Client: The target is a putative pre-16S rRNA nuclease from unclassified Ferrovum.

Target sequence: MPEGTLLAFDYGLRFTGIAIGELALRTARPLETIETKNYSECLNLANMIVREWDPVLLVVGLPLDKEGNEQPLTEACRQFARDLESLTSIKSVLIDERYTSLEADLRMKERGLKVKDRMLTQHAEAAAIILQSYMESDVHE

Starting antibody Fv: VH: EVQLQQSGAELVRAGSSVKMSCKASGYTFTSHEINWVKQRPGQGLEWIGYINVKRERGKYNEKFKGKTTLTVDKSSSTAYMQLRSLTSEDSAVYFCARPIDSYSSPALAYWGQGTTLTVSS VL: DISMTQGTSSLSARLGDRVTISCRASQDIYDHLNWYQQKPDGTVSLLIYYTDNLHSGVPSRFSGSGSGTDYSLTISTLEQEDIATYFCQQYFQLPETFGGGTKLEIK

Co-folded model of the target and the binder:
Amino acid sequence: MPEGTLLAFDYGLRFTGIAIGELALRTARPLETIETKNYSECLNLANMIVREWDPVLLVVGLPLDKEGNEQPLTEACRQFARDLESLTSIKSVLIDERYTSLEADLRMKERGLKVKDRMLTQHAEAAAIILQSYMESDVHE
Amino acid sequence: EVQLQQSGAELVRAGSSVKMSCKASGYTFTSHEINWVKQRPGQGLEWIGYINVKRERGKYNEKFKGKTTLTVDKSSSTAYMQLRSLTSEDSAVYFCARPIDSYSSPALAYWGQGTTLTVSS
Amino acid sequence: DISMTQGTSSLSARLGDRVTISCRASQDIYDHLNWYQQKPDGTVSLLIYYTDNLHSGVPSRFSGSGSGTDYSLTISTLEQEDIATYFCQQYFQLPETFGGGTKLEIK
Repeated sequence: MPEGTLLAFDYGLRFTGIAIGELALRTARPLETIETKNYSECLNLANMIVREWDPVLLVVGLPLDKEGNEQPLTEACRQFARDLESLTSIKSVLIDERYTSLEADLRMKERGLKVKDRMLTQHAEAAAIILQSYMESDVHE
Repeated sequence: EVQLQQSGAELVRAGSSVKMSCKASGYTFTSHEINWVKQRPGQGLEWIGYINVKRERGKYNEKFKGKTTLTVDKSSSTAYMQLRSLTSEDSAVYFCARPIDSYSSPALAYWGQGTTLTVSS
Repeated sequence: DISMTQGTSSLSARLGDRVTISCRASQDIYDHLNWYQQKPDGTVSLLIYYTDNLHSGVPSRFSGSGSGTDYSLTISTLEQEDIATYFCQQYFQLPETFGGGTKLEIK
């Protein structure tokens, strides 16, 4: 049975949201959002965060349209997951993230965050929703 | 100033174990990992692994799993590397090193002076 | 494992020369490359990180460049203290790996 820290990523071309969770507690929280100019920089910064937290599993959101079809960013997220696994030697898994951006915005609104702050934190909130979904699913333990 | 002071040279018999140290100063010990690097005589550098000091968990080059154990003592700001079942292939200079302060790279900016290990038959 | 090849193991140049040391990765490493200098006394120092960033305190005559699989370290005007062995290192894939080194001598 896996114990330990999980990290989740809502990868984007400019912004990547990062969340952290503990498998034993089944809880996730936003950690941070990184803003990067290119893919290489994103991998570099993500690697440093992974090295700091030493997670046992990486969870990467997989964007699909409403019908489950691939989008241009879908393959980029698959590539990100593969490269991050290679870079860290920590297993990565892909999780369907449809509608997570709307839910993240609603959660931040409920917390009273300003519009500017919601834009800066929404990616980390989306990553937290992705991670929470993983931990609550029957994807095998 | 950041400094990594390594323990002195070791002459040990094949089949035994050795534990060498790397004492850190000039920064908050738990804020950065400690890497270990091997250099055999006349050869290049080989990455052994690192230990996350705050978490006290190592990440190892697969080649060195089973041979090497990385540990820390937070109270003395000291990292340790133990090598077991020593052979002549383990005769080398061993460095500890710490990454730069920059968030953008694990590049090794601070190096210890090295510990020379000689394994005799 | 990603192998790193430095095509020249030893290189001789005169004081004041422009010197370029090459490093090739067995696959794309997305600029995840550092350069180190090892002096004859064994002291190792970081020169360049993330392909082209000069580490604090390193003389401006050192520079890095490259992308994909091909990377270079350049010394614009060779000085006596630059006698050393130079190593590239990739960190795109664990285990991190170093090139075999290029020993620089002055003639």

Consultant: Every structure and binding effect discussed here is computed rather than measured.

Client: With each chain numbered sequentially, heavy Glu33 forms a salt bridge with target Arg51, while light Leu94 makes a backbone hydrogen bond with target Ser86 and rests against Thr88 and Ser89. What happens to predicted binding with heavy p.Glu33Asp plus light p.Leu94Glu?

Consultant: It likely falls sharply. No reliable complex emerges. The shorter aspartate may struggle to reach target Arg51, and glutamate may suit leucine's site poorly, but this variant cannot separate them.

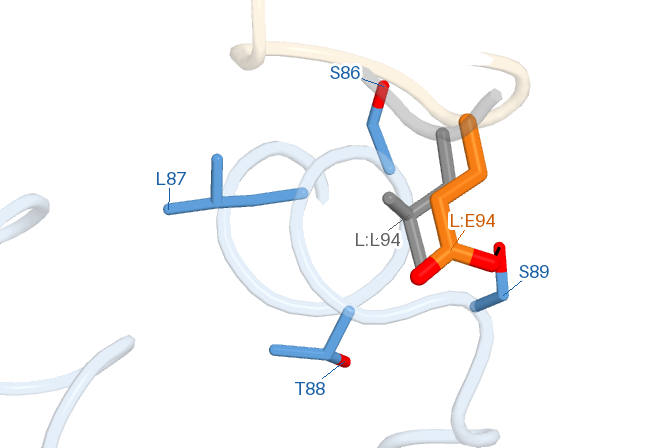
Light p.Leu94Glu beside target Ser86 to Ser89, with the old side chain gray, the new one orange and the target blue. Dashes in these pictures mark polar contacts in a single prediction; only those that persist from model to model count as bonds in the text.

Client: Heavy Pro106 sits against target Met48 and Arg51. Does p.Pro106Leu improve the modelled fit?

Consultant: No, predicted binding worsens. Leucine touches the same residues, but hydrogen bonds disappear between heavy Lys59 and target Thr88, and between light Tyr50 and target Ser40. Extra bulk, or losing proline's rigidity, may disturb the wider interface.

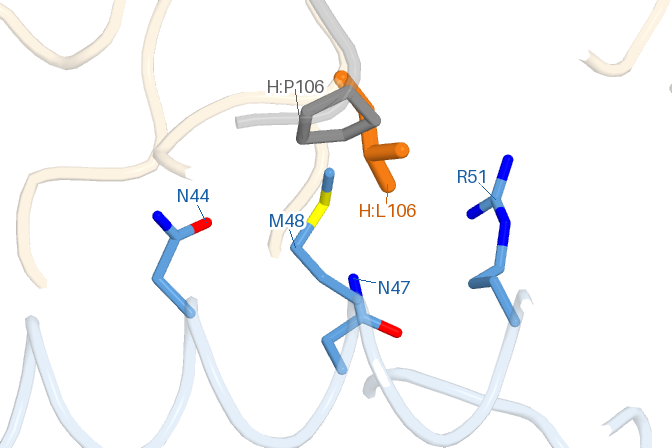
Heavy p.Pro106Leu with target Asn44, Asn47, Met48 and Arg51.

Client: Heavy His32 has no consistent target contact. Is predicted binding worse or better with p.His32Phe?

Consultant: Better, and this variant becomes the template. Phenylalanine makes no consistent contact either, while light Tyr50 loses a hydrogen bond to target Ser40 and light Phe92 leaves target Leu43. The contacts do not explain the gain.

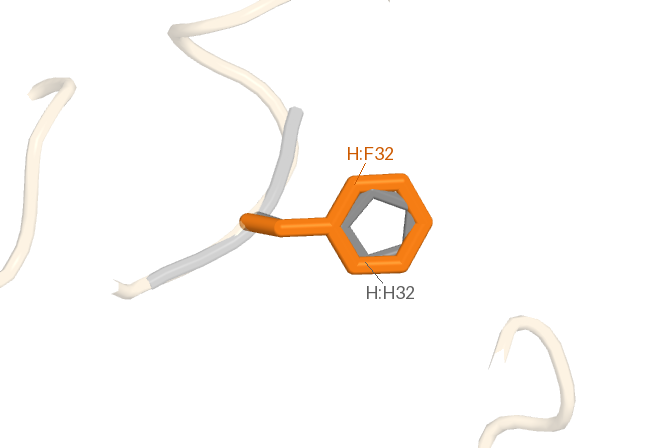
Heavy p.His32Phe, with no target residue near enough to draw.

Client: Heavy Pro106 touches target Met48 and Arg51; light Tyr50 hydrogen-bonds to the target backbone at Ser40 and Glu41 and leans on Asn44. Are heavy p.Pro106Trp and light p.Tyr50Thr expected to make the antibody stick better?

Consultant: No, predicted binding is much worse, with no dependable placement. Tryptophan may crowd the target helix and threonine may fall short of it; either could be responsible.

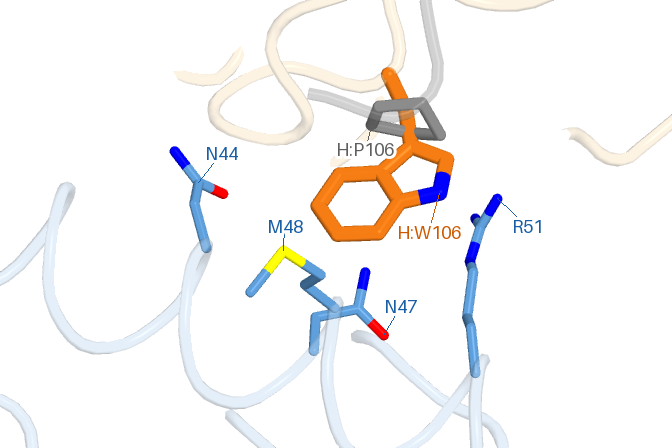
Heavy p.Pro106Trp with target Asn44, Asn47, Met48 and Arg51.

Client: Heavy Ser105 grazes target Asn44 and Met48. Light Phe92 lies against target Asp83 and Leu87, sharing a backbone hydrogen bond with the latter. What happens with heavy p.Ser105Glu and light p.Phe92Ile?

Consultant: Predicted binding drops steeply, and the complex is too uncertain to assign contacts. Possible causes are a charge beside nonpolar target Met48 and the loss of a broad aromatic surface.

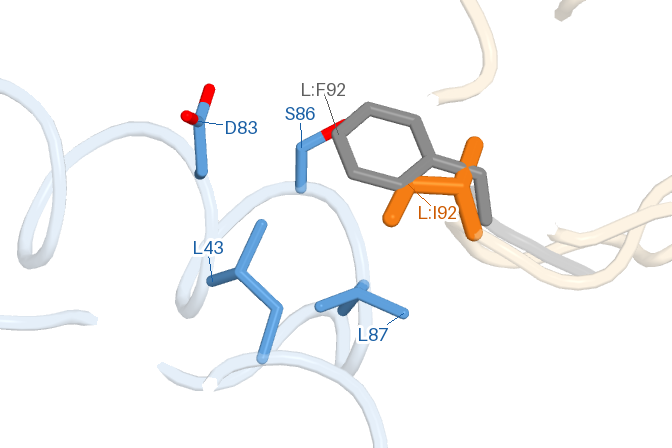
Light p.Phe92Ile overlaid on the template's pose, with target Leu43, Asp83, Ser86 and Leu87.

Client: In CDR-H1, heavy Glu33 pairs with target Arg51, which heavy Asn35 only brushes. Do p.Glu33Gly and p.Asn35Ser improve modelled complementarity?

Consultant: No, predicted binding worsens. Neither new residue keeps a consistent contact. The lost salt bridge is a plausible cause, though neither replacement is isolated.

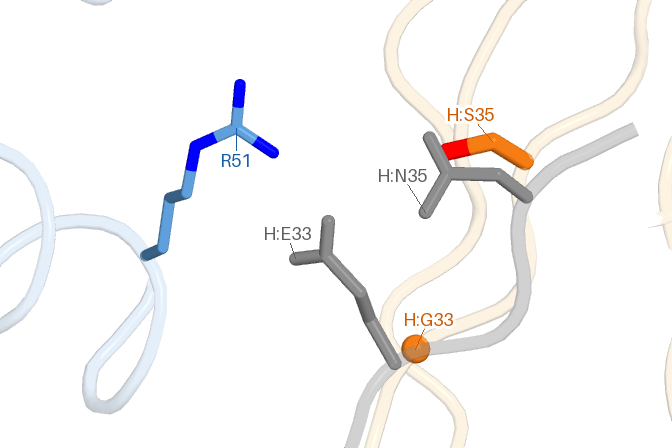
Heavy p.Glu33Gly and p.Asn35Ser with target Arg51.

Client: Light Tyr50, in CDR-L2, reaches target Ser40, Glu41 and Asn44. Is predicted binding worse or better with p.Tyr50Asn?

Consultant: Far worse. Asparagine merely skims target Asn44, and the antibody shifts position. Tyrosine's ring probably supplies both surface coverage and the reach for hydrogen bonding.

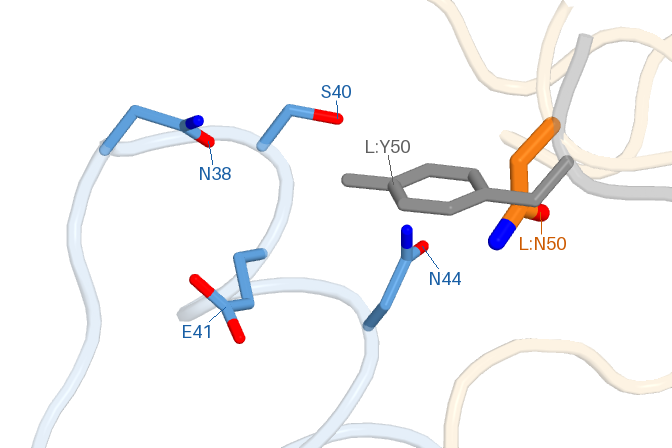
Light p.Tyr50Asn with target Asn38, Ser40, Glu41 and Asn44.

Client: Light His32, in CDR-L1, contacts target Asn44 and Leu87. In your view, would p.His32Asn make the antibody stick better?

Consultant: No, predicted binding worsens greatly. No convincing arrangement remains, perhaps because the smaller, polar asparagine covers this patch poorly.

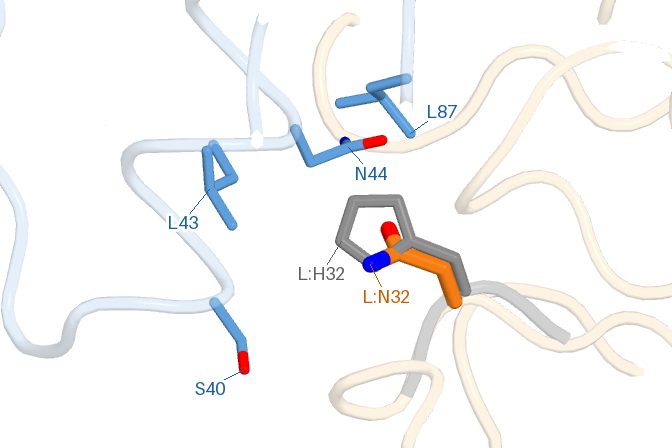
Light p.His32Asn with target Ser40, Leu43, Asn44 and Leu87.

Client: Heavy Asn52 hydrogen-bonds to the target backbone at Arg51 and Glu52, as light Tyr50 does at Ser40 and Glu41; light Gln93 hydrogen-bonds to target Ser86. What happens to binding with heavy p.Asn52Glu, light p.Tyr50Leu and light p.Gln93His?

Consultant: It is predicted to fall a long way, leaving no trustworthy complex. Each replacement endangers hydrogen bonds, so none can be singled out.

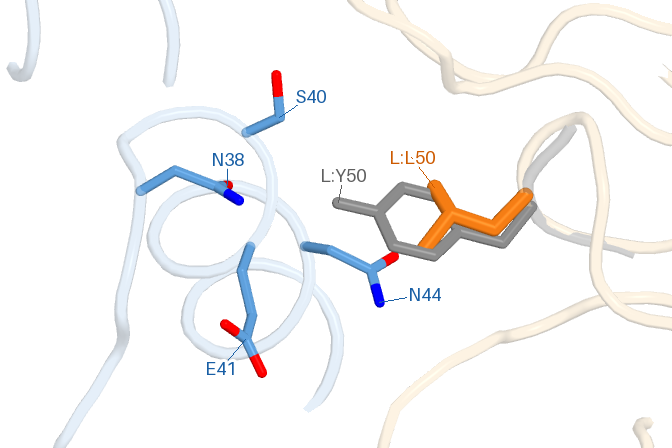
Light p.Tyr50Leu overlaid on the template's pose, with target Asn38, Ser40, Glu41 and Asn44.

Client: Light Leu94, in CDR-L3, meets target Ser86, Thr88 and Ser89. Does p.Leu94Glu alone improve the fit?

Consultant: No, computed binding is much worse, even with heavy Glu33 intact. The antibody finds no reliable placement. A carboxylate here may give up water without gaining a suitable partner.

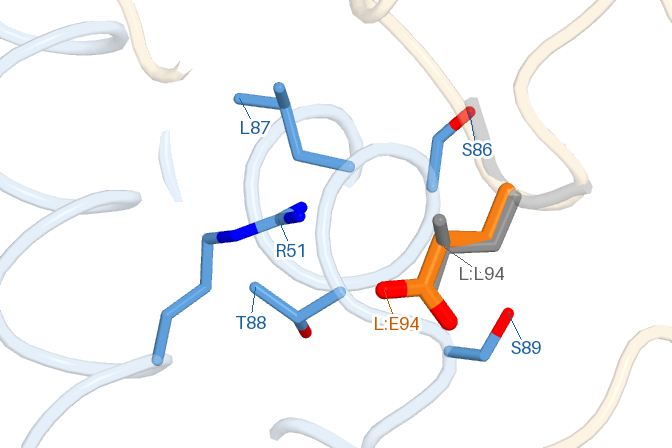
Light p.Leu94Glu overlaid on the template's pose, with target Arg51 and Ser86 to Ser89.

Client: Heavy Arg55 rests on target Trp53, light His32 on target Asn44 and Leu87, and light Leu94 on target Thr88 and Ser89. Is predicted binding worse or better with heavy p.Arg55Phe, light p.His32Leu and light p.Leu94Arg?

Consultant: Better, and all three enter the template. Heavy Phe55 spreads across target Met1, Pro2, Trp53 and Asp54, while light Leu32 touches target Asn44. Light Arg94 keeps the backbone bond to target Ser86 and adds a hydrogen bond to Thr88's backbone, but approaches the likewise positive target Arg51.

Elsewhere, heavy Lys59 gains a salt bridge with target Asp54 and light Phe92 regains target Leu43, while light Tyr50 and Gln93 each lose a hydrogen bond. Broader nonpolar packing may outweigh the costs, but no single replacement can take the credit.

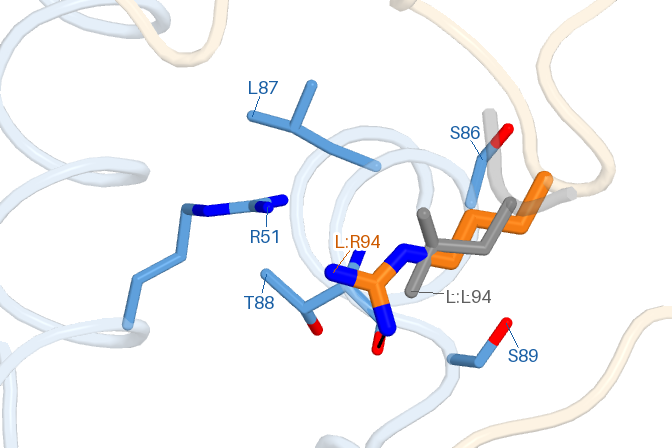
Light p.Leu94Arg with target Arg51 and Ser86 to Ser89.

Client: Heavy Pro106 touches target Met48 and Arg51. Light Tyr30 covers target Tyr39 and Leu43, its backbone hydrogen-bonding to Ser40, and light Gln93 now grazes target Ser86. Would heavy p.Pro106Phe, light p.Tyr30Lys and light p.Gln93Asp help the antibody stick?

Consultant: No, predicted binding is far weaker, with no credible complex. Crowding at heavy 106 or lost aromatic packing at light 30 could contribute, as could the added charges.

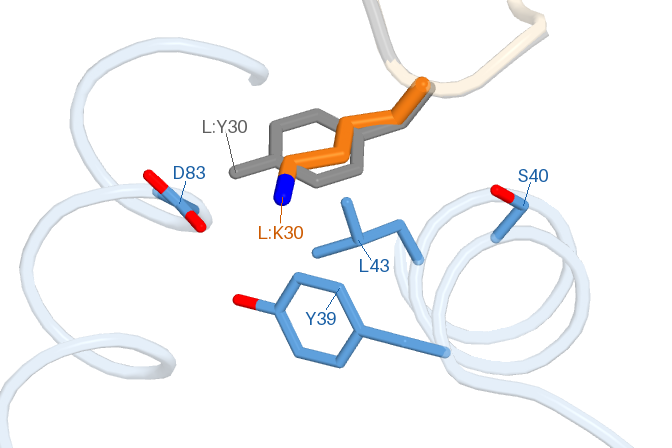
Light p.Tyr30Lys overlaid on the template's pose, with target Tyr39, Ser40, Leu43 and Asp83.

Client: Heavy Tyr103 brushes target Met48, light Tyr30 covers target Tyr39 and Leu43, and light Leu32 meets target Asn44. What happens with heavy p.Tyr103Asn, light p.Tyr30Arg and light p.Leu32Asn?

Consultant: Expected binding goes down sharply, and the new contacts are uncertain. Asparagine at light 32 is suspect, given its earlier showing, but losing either tyrosine may also matter.

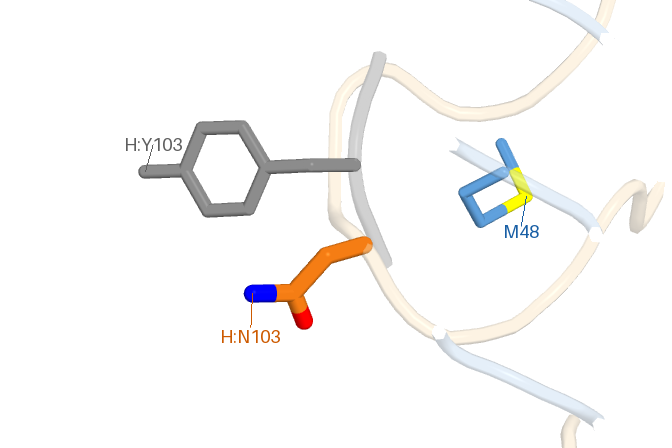
Heavy p.Tyr103Asn overlaid on the template's pose, with target Met48.

Client: Heavy Tyr103, in CDR-H3, still only brushes target Met48. Light Arg94 hydrogen-bonds to target Ser86 and Thr88, close to Arg51. Do heavy p.Tyr103Arg and light p.Arg94Leu improve complementarity?

Consultant: Yes, predicted binding improves, and both are kept. Heavy Arg103 forms a salt bridge with target Glu32 and lies against Ile49. The restored light Leu94 still holds target Ser86 and touches Thr88. Heavy Lys59 trades its salt bridge for a hydrogen bond to target Thr88, while heavy Arg57 and light Phe92 gain hydrogen bonds to target Asp54 and Ser86, respectively. The new charge pair and relief of repulsion may both help.

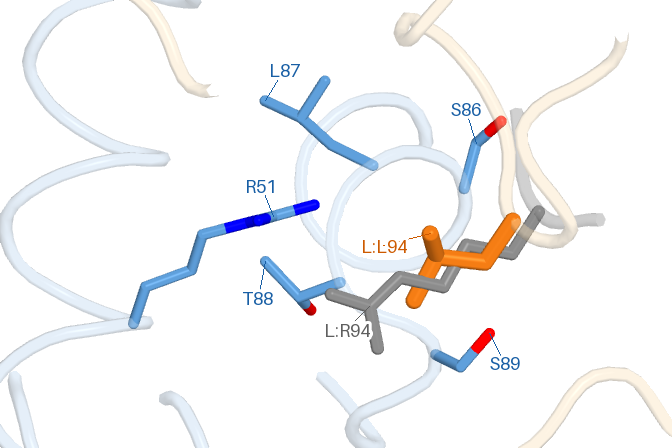
Light p.Arg94Leu with target Arg51 and Ser86 to Ser89.

Client: Which design is best overall?

Consultant: This last variant, predicted to bind far better than the start. It carries heavy p.His32Phe, p.Arg55Phe and p.Tyr103Arg, plus light p.His32Leu.

Final sequence: VH: EVQLQQSGAELVRAGSSVKMSCKASGYTFTSFEINWVKQRPGQGLEWIGYINVKFERGKYNEKFKGKTTLTVDKSSSTAYMQLRSLTSEDSAVYFCARPIDSRSSPALAYWGQGTTLTVSS VL: DISMTQGTSSLSARLGDRVTISCRASQDIYDLLNWYQQKPDGTVSLLIYYTDNLHSGVPSRFSGSGSGTDYSLTISTLEQEDIATYFCQQYFQLPETFGGGTKLEIK

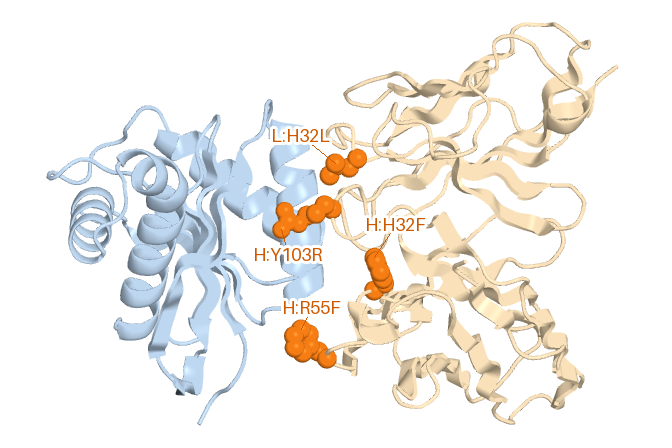
The final complex, with the target pale blue, the antibody pale orange and side chains that differ from the start as orange spheres.

Client: What does this target want from a binder?

Consultant: The predictions favor matched charges: heavy Glu33 and light Glu96 at target Arg51, heavy Arg57 at target Asp54, and heavy Arg103 at target Glu32. They favor aromatics along the target helices, namely light Tyr30, Tyr50, Tyr91 and Phe92, with compact proline at heavy 106, leucine at light 32 and 94, and phenylalanine at heavy 55, against target Trp53. Several of these preferences rest on combined replacements or contacts alone, and the benefit of heavy Phe32 remains unexplained. They disfavor bulk at heavy 106, shorter side chains at heavy 33 or light 50, asparagine at light 32, and glutamate at light 94.